Replacing side chains in a nanobody against maleylacetoacetate isomerase

The target is maleylacetoacetate isomerase from Gammaproteobacteria: MLTLHDYYRSTACYRVRIALNLKGLDYQAIPVDLIKNGGEQHTTEFKQLNPQGLVPALHDTEHSITLSQSLAILEYLEEQYPSPAILPQTIELRAQARRIACAIACDIHPLNNLRVLQYITQTLKQSEDTKREWYHHWLKSGFEAIQSILQIENLSGDFCIGNQISIADLCLIPQLYNARRFEFPLHTYSLLTDIEARCLALPAFEKASPENNMTA

The starting nanobody, numbered sequentially along its chain, is: ELQLVESGGGLVQAGGSLTVSCAASGRTFKINLMGWSRQAPGKERELVAGISYGGNTNYADSVKGRFTISRDNAKNTLYLQMNSLKPEDTAMYYCAATYASMIGPVRLPLLDYWGQGTQVTVSG

Structure prediction before any mutation:
Amino acid sequence: MLTLHDYYRSTACYRVRIALNLKGLDYQAIPVDLIKNGGEQHTTEFKQLNPQGLVPALHDTEHSITLSQSLAILEYLEEQYPSPAILPQTIELRAQARRIACAIACDIHPLNNLRVLQYITQTLKQSEDTKREWYHHWLKSGFEAIQSILQIENLSGDFCIGNQISIADLCLIPQLYNARRFEFPLHTYSLLTDIEARCLALPAFEKASPENNMTA
Amino acid sequence: ELQLVESGGGLVQAGGSLTVSCAASGRTFKINLMGWSRQAPGKERELVAGISYGGNTNYADSVKGRFTISRDNAKNTLYLQMNSLKPEDTAMYYCAATYASMIGPVRLPLLDYWGQGTQVTVSG
């Protein structure tokens, strides 16, 4: 039994939902509302599950493991349930897929995470306009770098790394969704939005969307 | 590559009506959000109307009650019916779209693909 502690709008949860869907894995979603009542991720109960107070958290009863960190979860799912694959076959292309995934999960998402945005407005007493400028800055820097890497290394095909879906796509599509939520224009990143369109055509990505995973 | 081509612009008398349309071609997968924007000389581009794949619409206050947006999902075609036209409606009208699904009304930053525009001129 797989259990995902999930918040529908979480970029990192979205990555894991896509992976679970692509691999045809059944799971129970346990909602963790990051907004209501000051955020359920801060409760003693959730902190016992994940001391970082972050979603996602995946529990695998069959193998007696609980994991946090979306990239670690994606690697776990690939090793435990290798087919269908979410990493390329060659060592070199696997490294490139991980490079793109890390550029998003390590260098874009953490700078724009809810707790950082709250710190900017609540502790540093900055305006909503300043928060928006901060958010847009890191998206711009990150997406420019990713698009350049894909072009310079001639990595992309139908997807980020050739014509096979990989963890690079699993990280990219949720970040693009989040960019639109913060009104970041994407029209100058046609390579990325073209890949997004191909991914969203697949049921695994569409079913994983925040809209399809909202709690009533 | 998704391509958007507008047509139907032209000269019309104040109080008249005009329909502009937009044909989407290239990639034929579901286009979740579509919209019309316009830009008059010396002014910033503004969203005129937006529509989701499911038919949910939103309008700028300046055109509400006079303009109707619609789409034909089978033909991948977007329409804007403009009634009771005023000289201030004179602008270049642009079709725009995205494959992404988003909660809430269509807004300019959500739209990734843009057409070249069609001119609407309202005289009198």

All structures and outcomes here are computed predictions, and none has been tested experimentally.

Round 1 makes Ala100Trp + Ile103His in the binder's CDR3 loop. Ala100 rests against target Arg180, while Ile103 meets target Glu211 and Met214, with a backbone hydrogen bond to Glu211. Following these replacements, the complex shows impaired predicted binding. The variant has no reliable pose, though tryptophan may be too bulky for alanine's space.

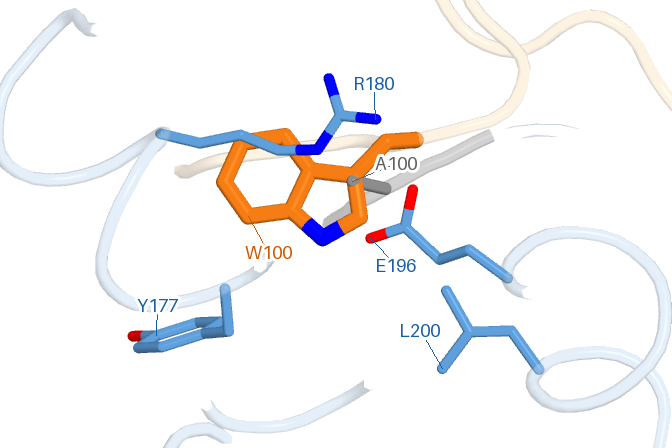
Ala100Trp is shown near target Arg180, Glu196 and Leu200, with the old side chain gray, the new one orange and target residues blue. Each close-up shows one of several predicted models, with close polar atoms joined by dashes; only those that persist from model to model count as bonds in the text.

Round 2 returns to the start for Ile103Pro + Arg107Lys, changing the isoleucine beside target Glu211 and an arginine that forms a salt bridge with target Glu183. Here is the call: predicted binding is sharply up, and this becomes the running best. Lys107 keeps the bridge, Pro103 only grazes Glu211, and binder Lys30 loses its salt bridge to target Glu206. These contacts do not explain the gain. Proline may stiffen the loop in a useful shape, but neither replacement can be credited alone.

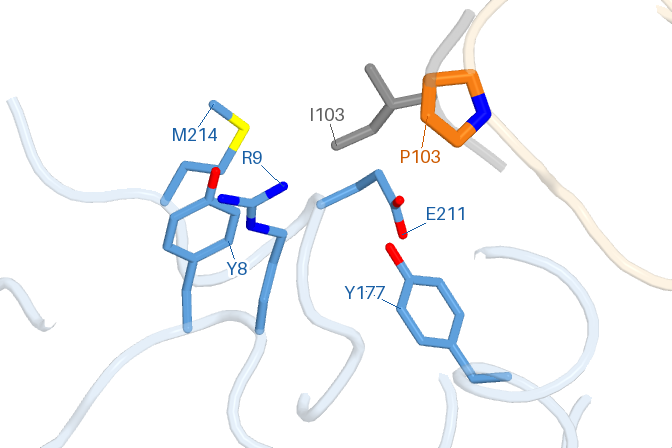
Ile103Pro is shown near target Tyr177, Glu211 and Met214.

Round 3 tries Met102Ser + Asp112Ser, both in CDR3. Met102 lies against target Tyr177, Arg180 and Arg181. Asp112 forms a salt bridge with Arg180, touches target Thr193 and sits near the target's similarly charged Glu196. The predicted binding outlook is strongly negative. No dependable pose emerges, plausibly because serines supply neither methionine's reach nor aspartate's charge.

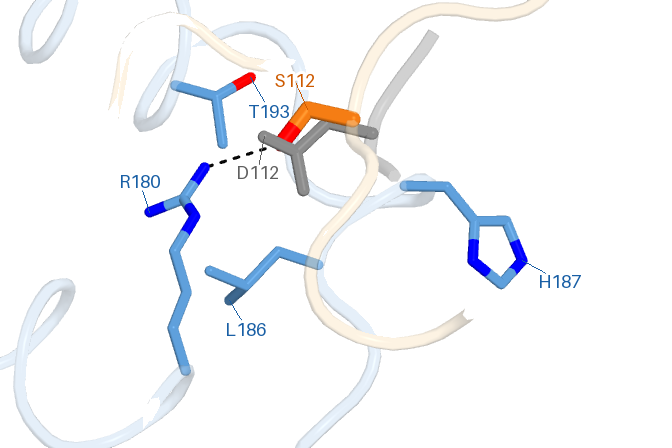
Asp112Ser is shown near target Arg180 and Thr193.

Round 4 makes Met102Ser + Leu110Trp, changing two CDR3 residues that lean on target Arg180. The computed effect is highly unfavorable for binding. The binder cannot be placed with confidence, so lost methionine packing and added tryptophan bulk are both possible causes.

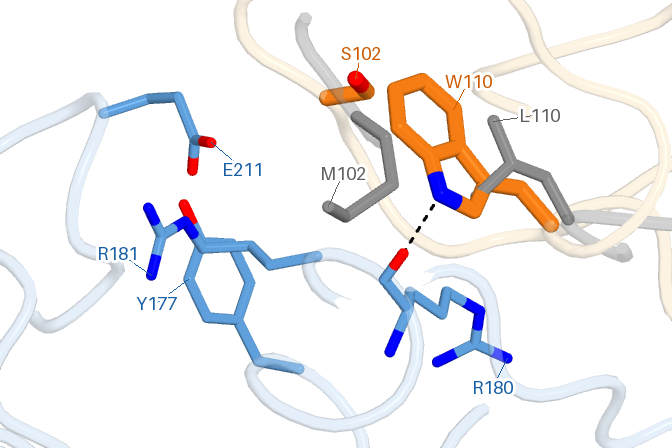
Met102Ser + Leu110Trp is shown near target Tyr177, Arg180 and Arg181.

Round 5 tries Arg27Gln + Asp112Gln. Arg27, in CDR1, sits near another positive charge, target Arg198, while Asp112 pairs with target Arg180. Following these replacements, modelled binding is severely impaired. The pose is uncertain, but any relief from repulsion may be outweighed by removing the salt bridge's negative partner.

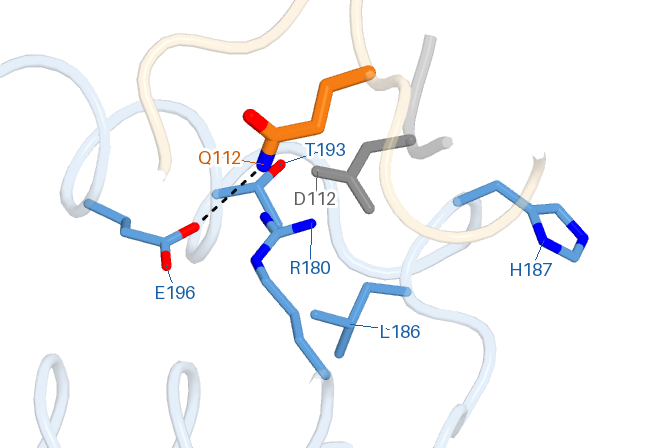
Asp112Gln is shown near target Arg180, Thr193 and Glu196.

Round 6 changes the same neighbors of target Arg198 and Arg180 with Arg27Tyr + Asp112Ser. The call is that predicted binding is far down. Again there is no trustworthy pose, and the missing charge at binder position 112 is a plausible cause.

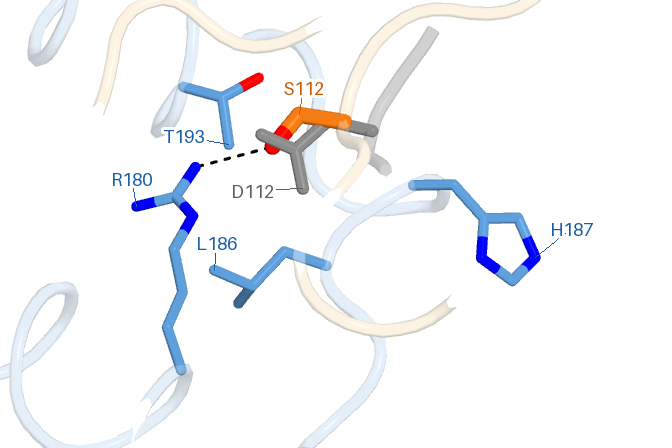
Asp112Ser is shown with target Arg180, Leu186, His187 and Thr193.

Round 7 makes Met102Gly + Tyr113Arg. Met102 covers the target helix around Arg180, and Tyr113, at the end of CDR3, hydrogen-bonds to target Thr193 and Asp194. The computed outlook for binding is very negative. New contacts cannot be assigned, but glycine has no side chain to pack, and flexible arginine may poorly imitate tyrosine's ring and hydroxyl.

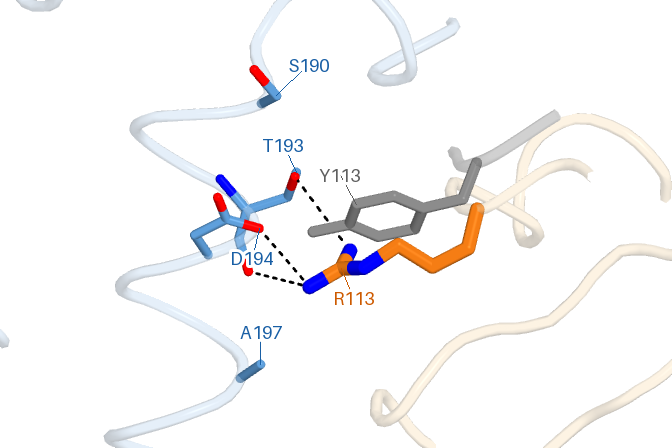
Tyr113Arg is shown near target Thr193, Asp194 and Ala197.

Round 8 tries Ala100Asp + Pro103His. Ala100 touches target Arg180, and Pro103 brushes target Glu211. The predicted effect on binding is strongly unfavorable, with no settled pose. Aspartate might seem a natural partner for arginine, but burying a charge near target Glu196 could be costly, as could giving up proline's rigidity.

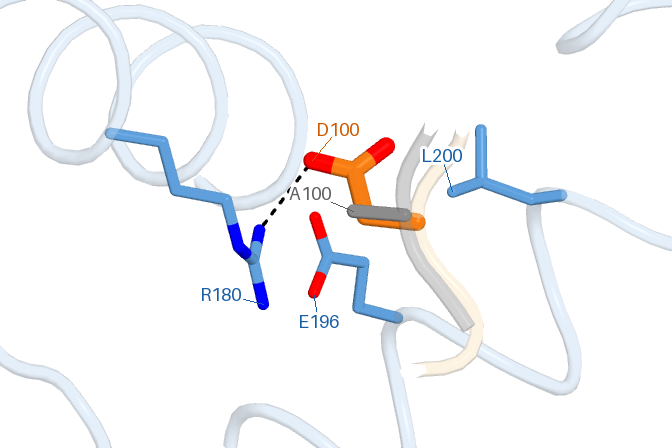
Ala100Asp is shown near target Arg180, Glu196 and Leu200.

Round 9 makes Met102Ser + Lys107Pro, replacing the methionine on the target's Arg180 helix and the lysine paired with target Glu183. Afterward, the complex shows much weaker predicted binding. Its geometry is unresolved, but the pair probably sacrifices both packing and a salt bridge.

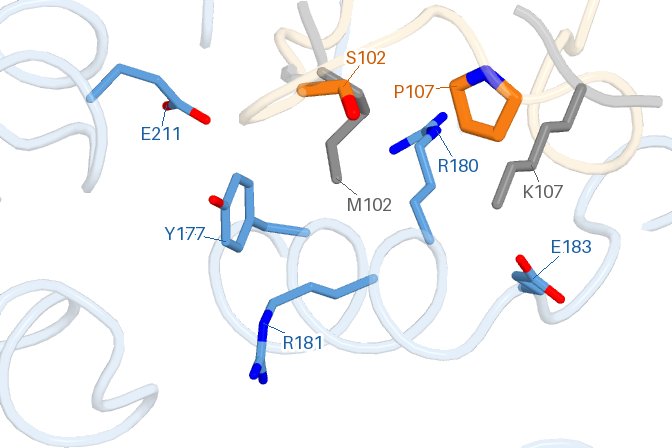
Met102Ser + Lys107Pro is shown near target Tyr177, Arg180, Arg181 and Glu183.

Round 10 tries Arg27Glu + Pro109Thr. Arg27 is near target Arg198, and Pro109, in CDR3, rests on target Glu183. Here the call is that predicted binding is about flat, so the round 2 design remains the running best. Glu27 finds no lasting partner, while Thr109 keeps the Glu183 contact. Reversing a charge seems to offer little when no salt bridge results.

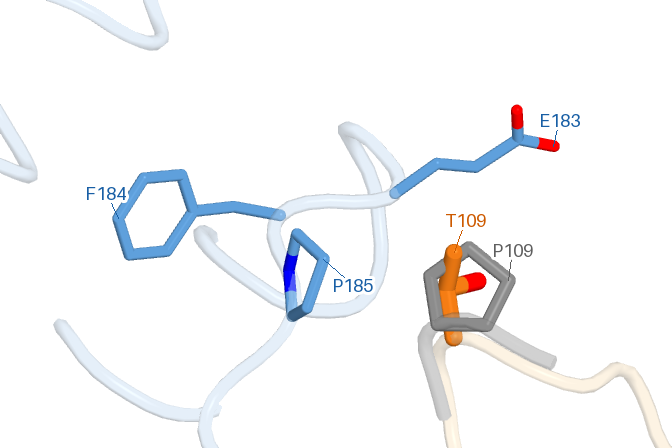
Pro109Thr is shown near target Glu183, Phe184 and Pro185.

Round 11 makes Ser101Arg + Met102Glu in CDR3. Ser101 lightly touches target Tyr177 and Glu211, while Met102 lies across target Tyr177, Arg180 and Arg181. The modelled binding outlook is sharply negative, and no clear pose is found. Despite its arginines, this patch may prefer a nonpolar partner, although crowding by binder Arg101 could also be responsible.

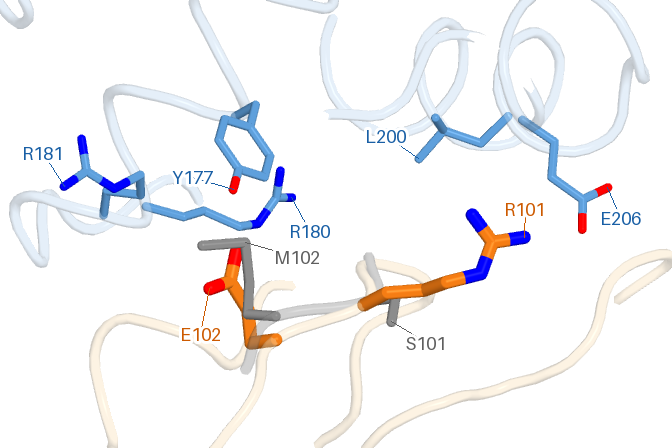
Ser101Arg + Met102Glu is shown near target Tyr177, Arg180 and Arg181.

Round 12 tries Pro109Val + Asp112Tyr, altering the contact with target Glu183 and the salt bridge to target Arg180. The expected effect is very unfavorable for binding. With the pose in doubt, one possible reason is that bulky, neutral tyrosine cannot stand in for a compact acid.

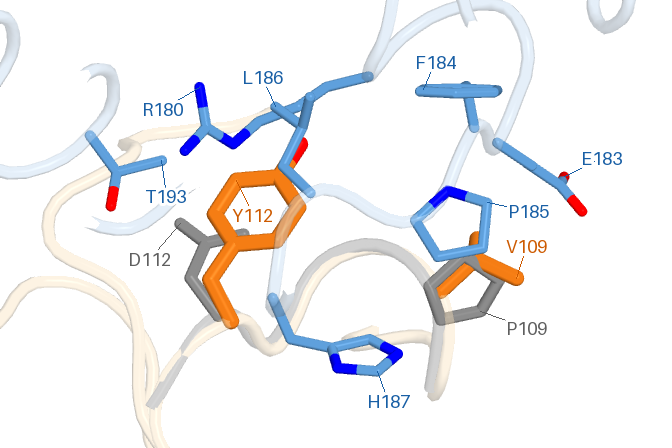
Pro109Val + Asp112Tyr is laid onto the earlier design's pose, near target Arg180, Glu183 and Thr193.

Round 13 makes Leu33Met + Leu110Trp. Leu33, in CDR1, has no persistent target contact, and Leu110 lies against target Arg180. Following these replacements, the complex shows improved predicted binding, and both join the running best. Trp110 keeps the packing and adds a hydrogen bond to the Arg180 backbone, which leucine's side chain cannot make. Binder Pro103 also settles against target Glu211. The new bond is a likely contributor, though Met33, still without a steady contact, could help indirectly. This also points toward Met102Ser as the problem in round 4.

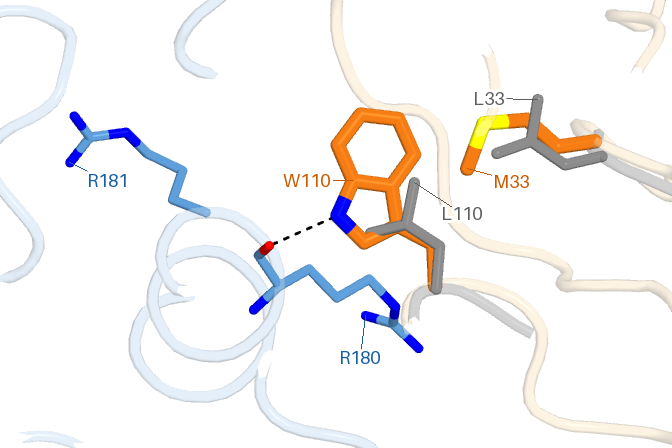
Leu33Met + Leu110Trp is shown with target Arg180 and Arg181.

Round 14 tries Ala100Val + Pro109Tyr, at residues touching target Arg180 and Glu183, respectively. The call is that computed binding is steeply down. Val100 now also reaches target Glu196 and Leu200, and Tyr109 adds target Pro185, but binder Lys107 loses its packing and salt bridge with Glu183. The extra bulk may displace a more valuable interaction than any it creates.

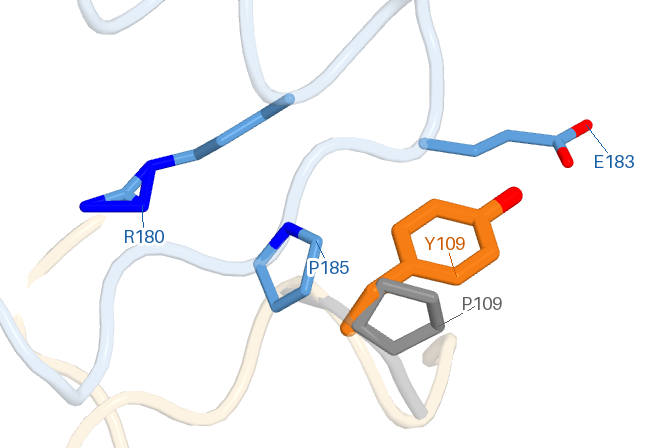
Pro109Tyr is shown near target Arg180, Glu183 and Pro185.

Round 15 makes Pro103Tyr + Asp112Ser. Pro103 sits against target Glu211, and Asp112 pairs with target Arg180. The predicted binding outlook is strongly negative. Tyr103 keeps the Glu211 contact, while Ser112 still touches target Thr193 but offers Arg180 only a hydrogen bond. Binder Trp110 gains a backbone hydrogen bond to Arg180, and binder Tyr113 shifts its Thr193 bond to that residue's backbone. Neutral hydrogen bonds appear to be a poor substitute for the salt bridge.

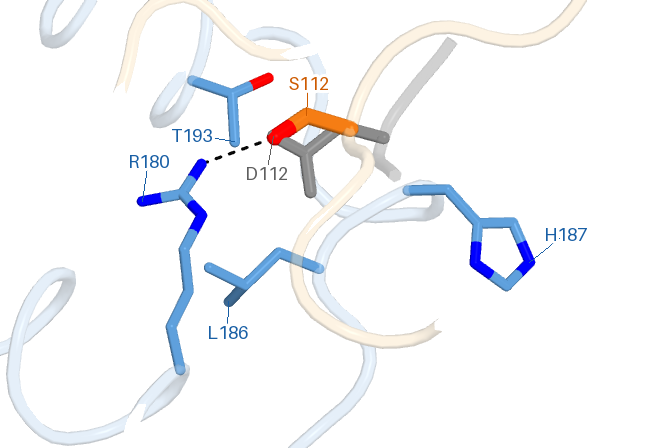
Asp112Ser is shown beside target Arg180, His187 and Thr193.

Round 16 tries Arg27Tyr + Pro103Tyr. Arg27 has no stable target contact in the running best, and Pro103 rests on target Glu211. The modelled effect is unfavorable for binding. Tyr27 stays unengaged, and Tyr103 keeps the Glu211 contact and adds a backbone hydrogen bond to it, but binder Tyr113 loses its bond to target Thr193. Removing proline may subtly shift the loop. The drop is milder than in round 15, suggesting that Asp112Ser added to the damage there.

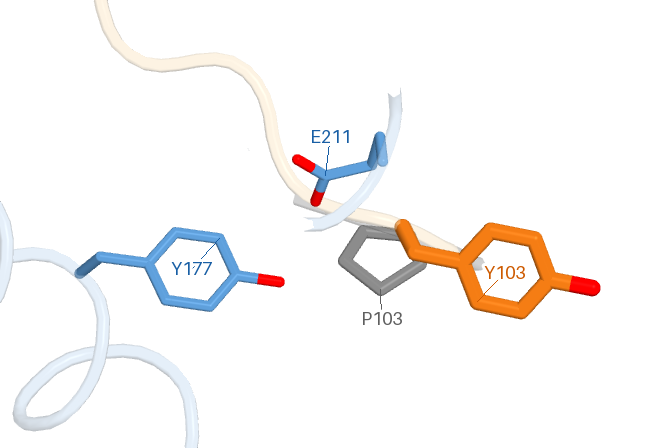
Pro103Tyr is shown near target Tyr177 and Glu211.

The best design overall comes from round 13. It carries Leu33Met + Ile103Pro + Arg107Lys + Leu110Trp and is predicted to bind far better than the start.

Its sequence is: ELQLVESGGGLVQAGGSLTVSCAASGRTFKINMMGWSRQAPGKERELVAGISYGGNTNYADSVKGRFTISRDNAKNTLYLQMNSLKPEDTAMYYCAATYASMPGPVKLPWLDYWGQGTQVTVSG

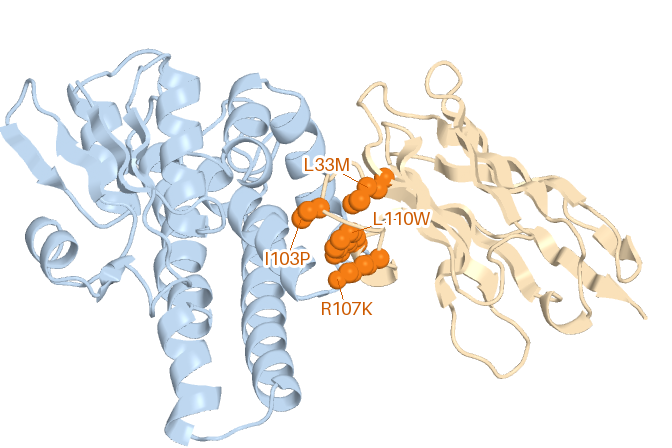
The whole final complex is shown with the target pale blue, the binder pale orange and side chains that differ from the start as orange spheres.

Against this target, the predictions favor a CDR3 that surrounds target Arg180. On the binder, that means small alanine at 100, long nonpolar methionine at 102, tryptophan at 110 to pack and hydrogen-bond, and negatively charged aspartate at 112. Around that core, they favor proline at 103 against target Glu211, lysine at 107 paired with target Glu183, and tyrosine at 113 bonding to target Thr193 and Asp194. Binder Phe29 and Tyr99, never varied, add aromatic packing around target Ala197.

Because the replacements come in pairs, each preference is an inference. Still, the predictions argue against enlarging binder position 100, shortening or charging 102, putting histidine or tyrosine at 103, or neutralizing 112. Position 27 shows no sign of rewarding change, and 109 appears to tolerate threonine, but added bulk is best avoided if it costs the salt bridge to target Glu183.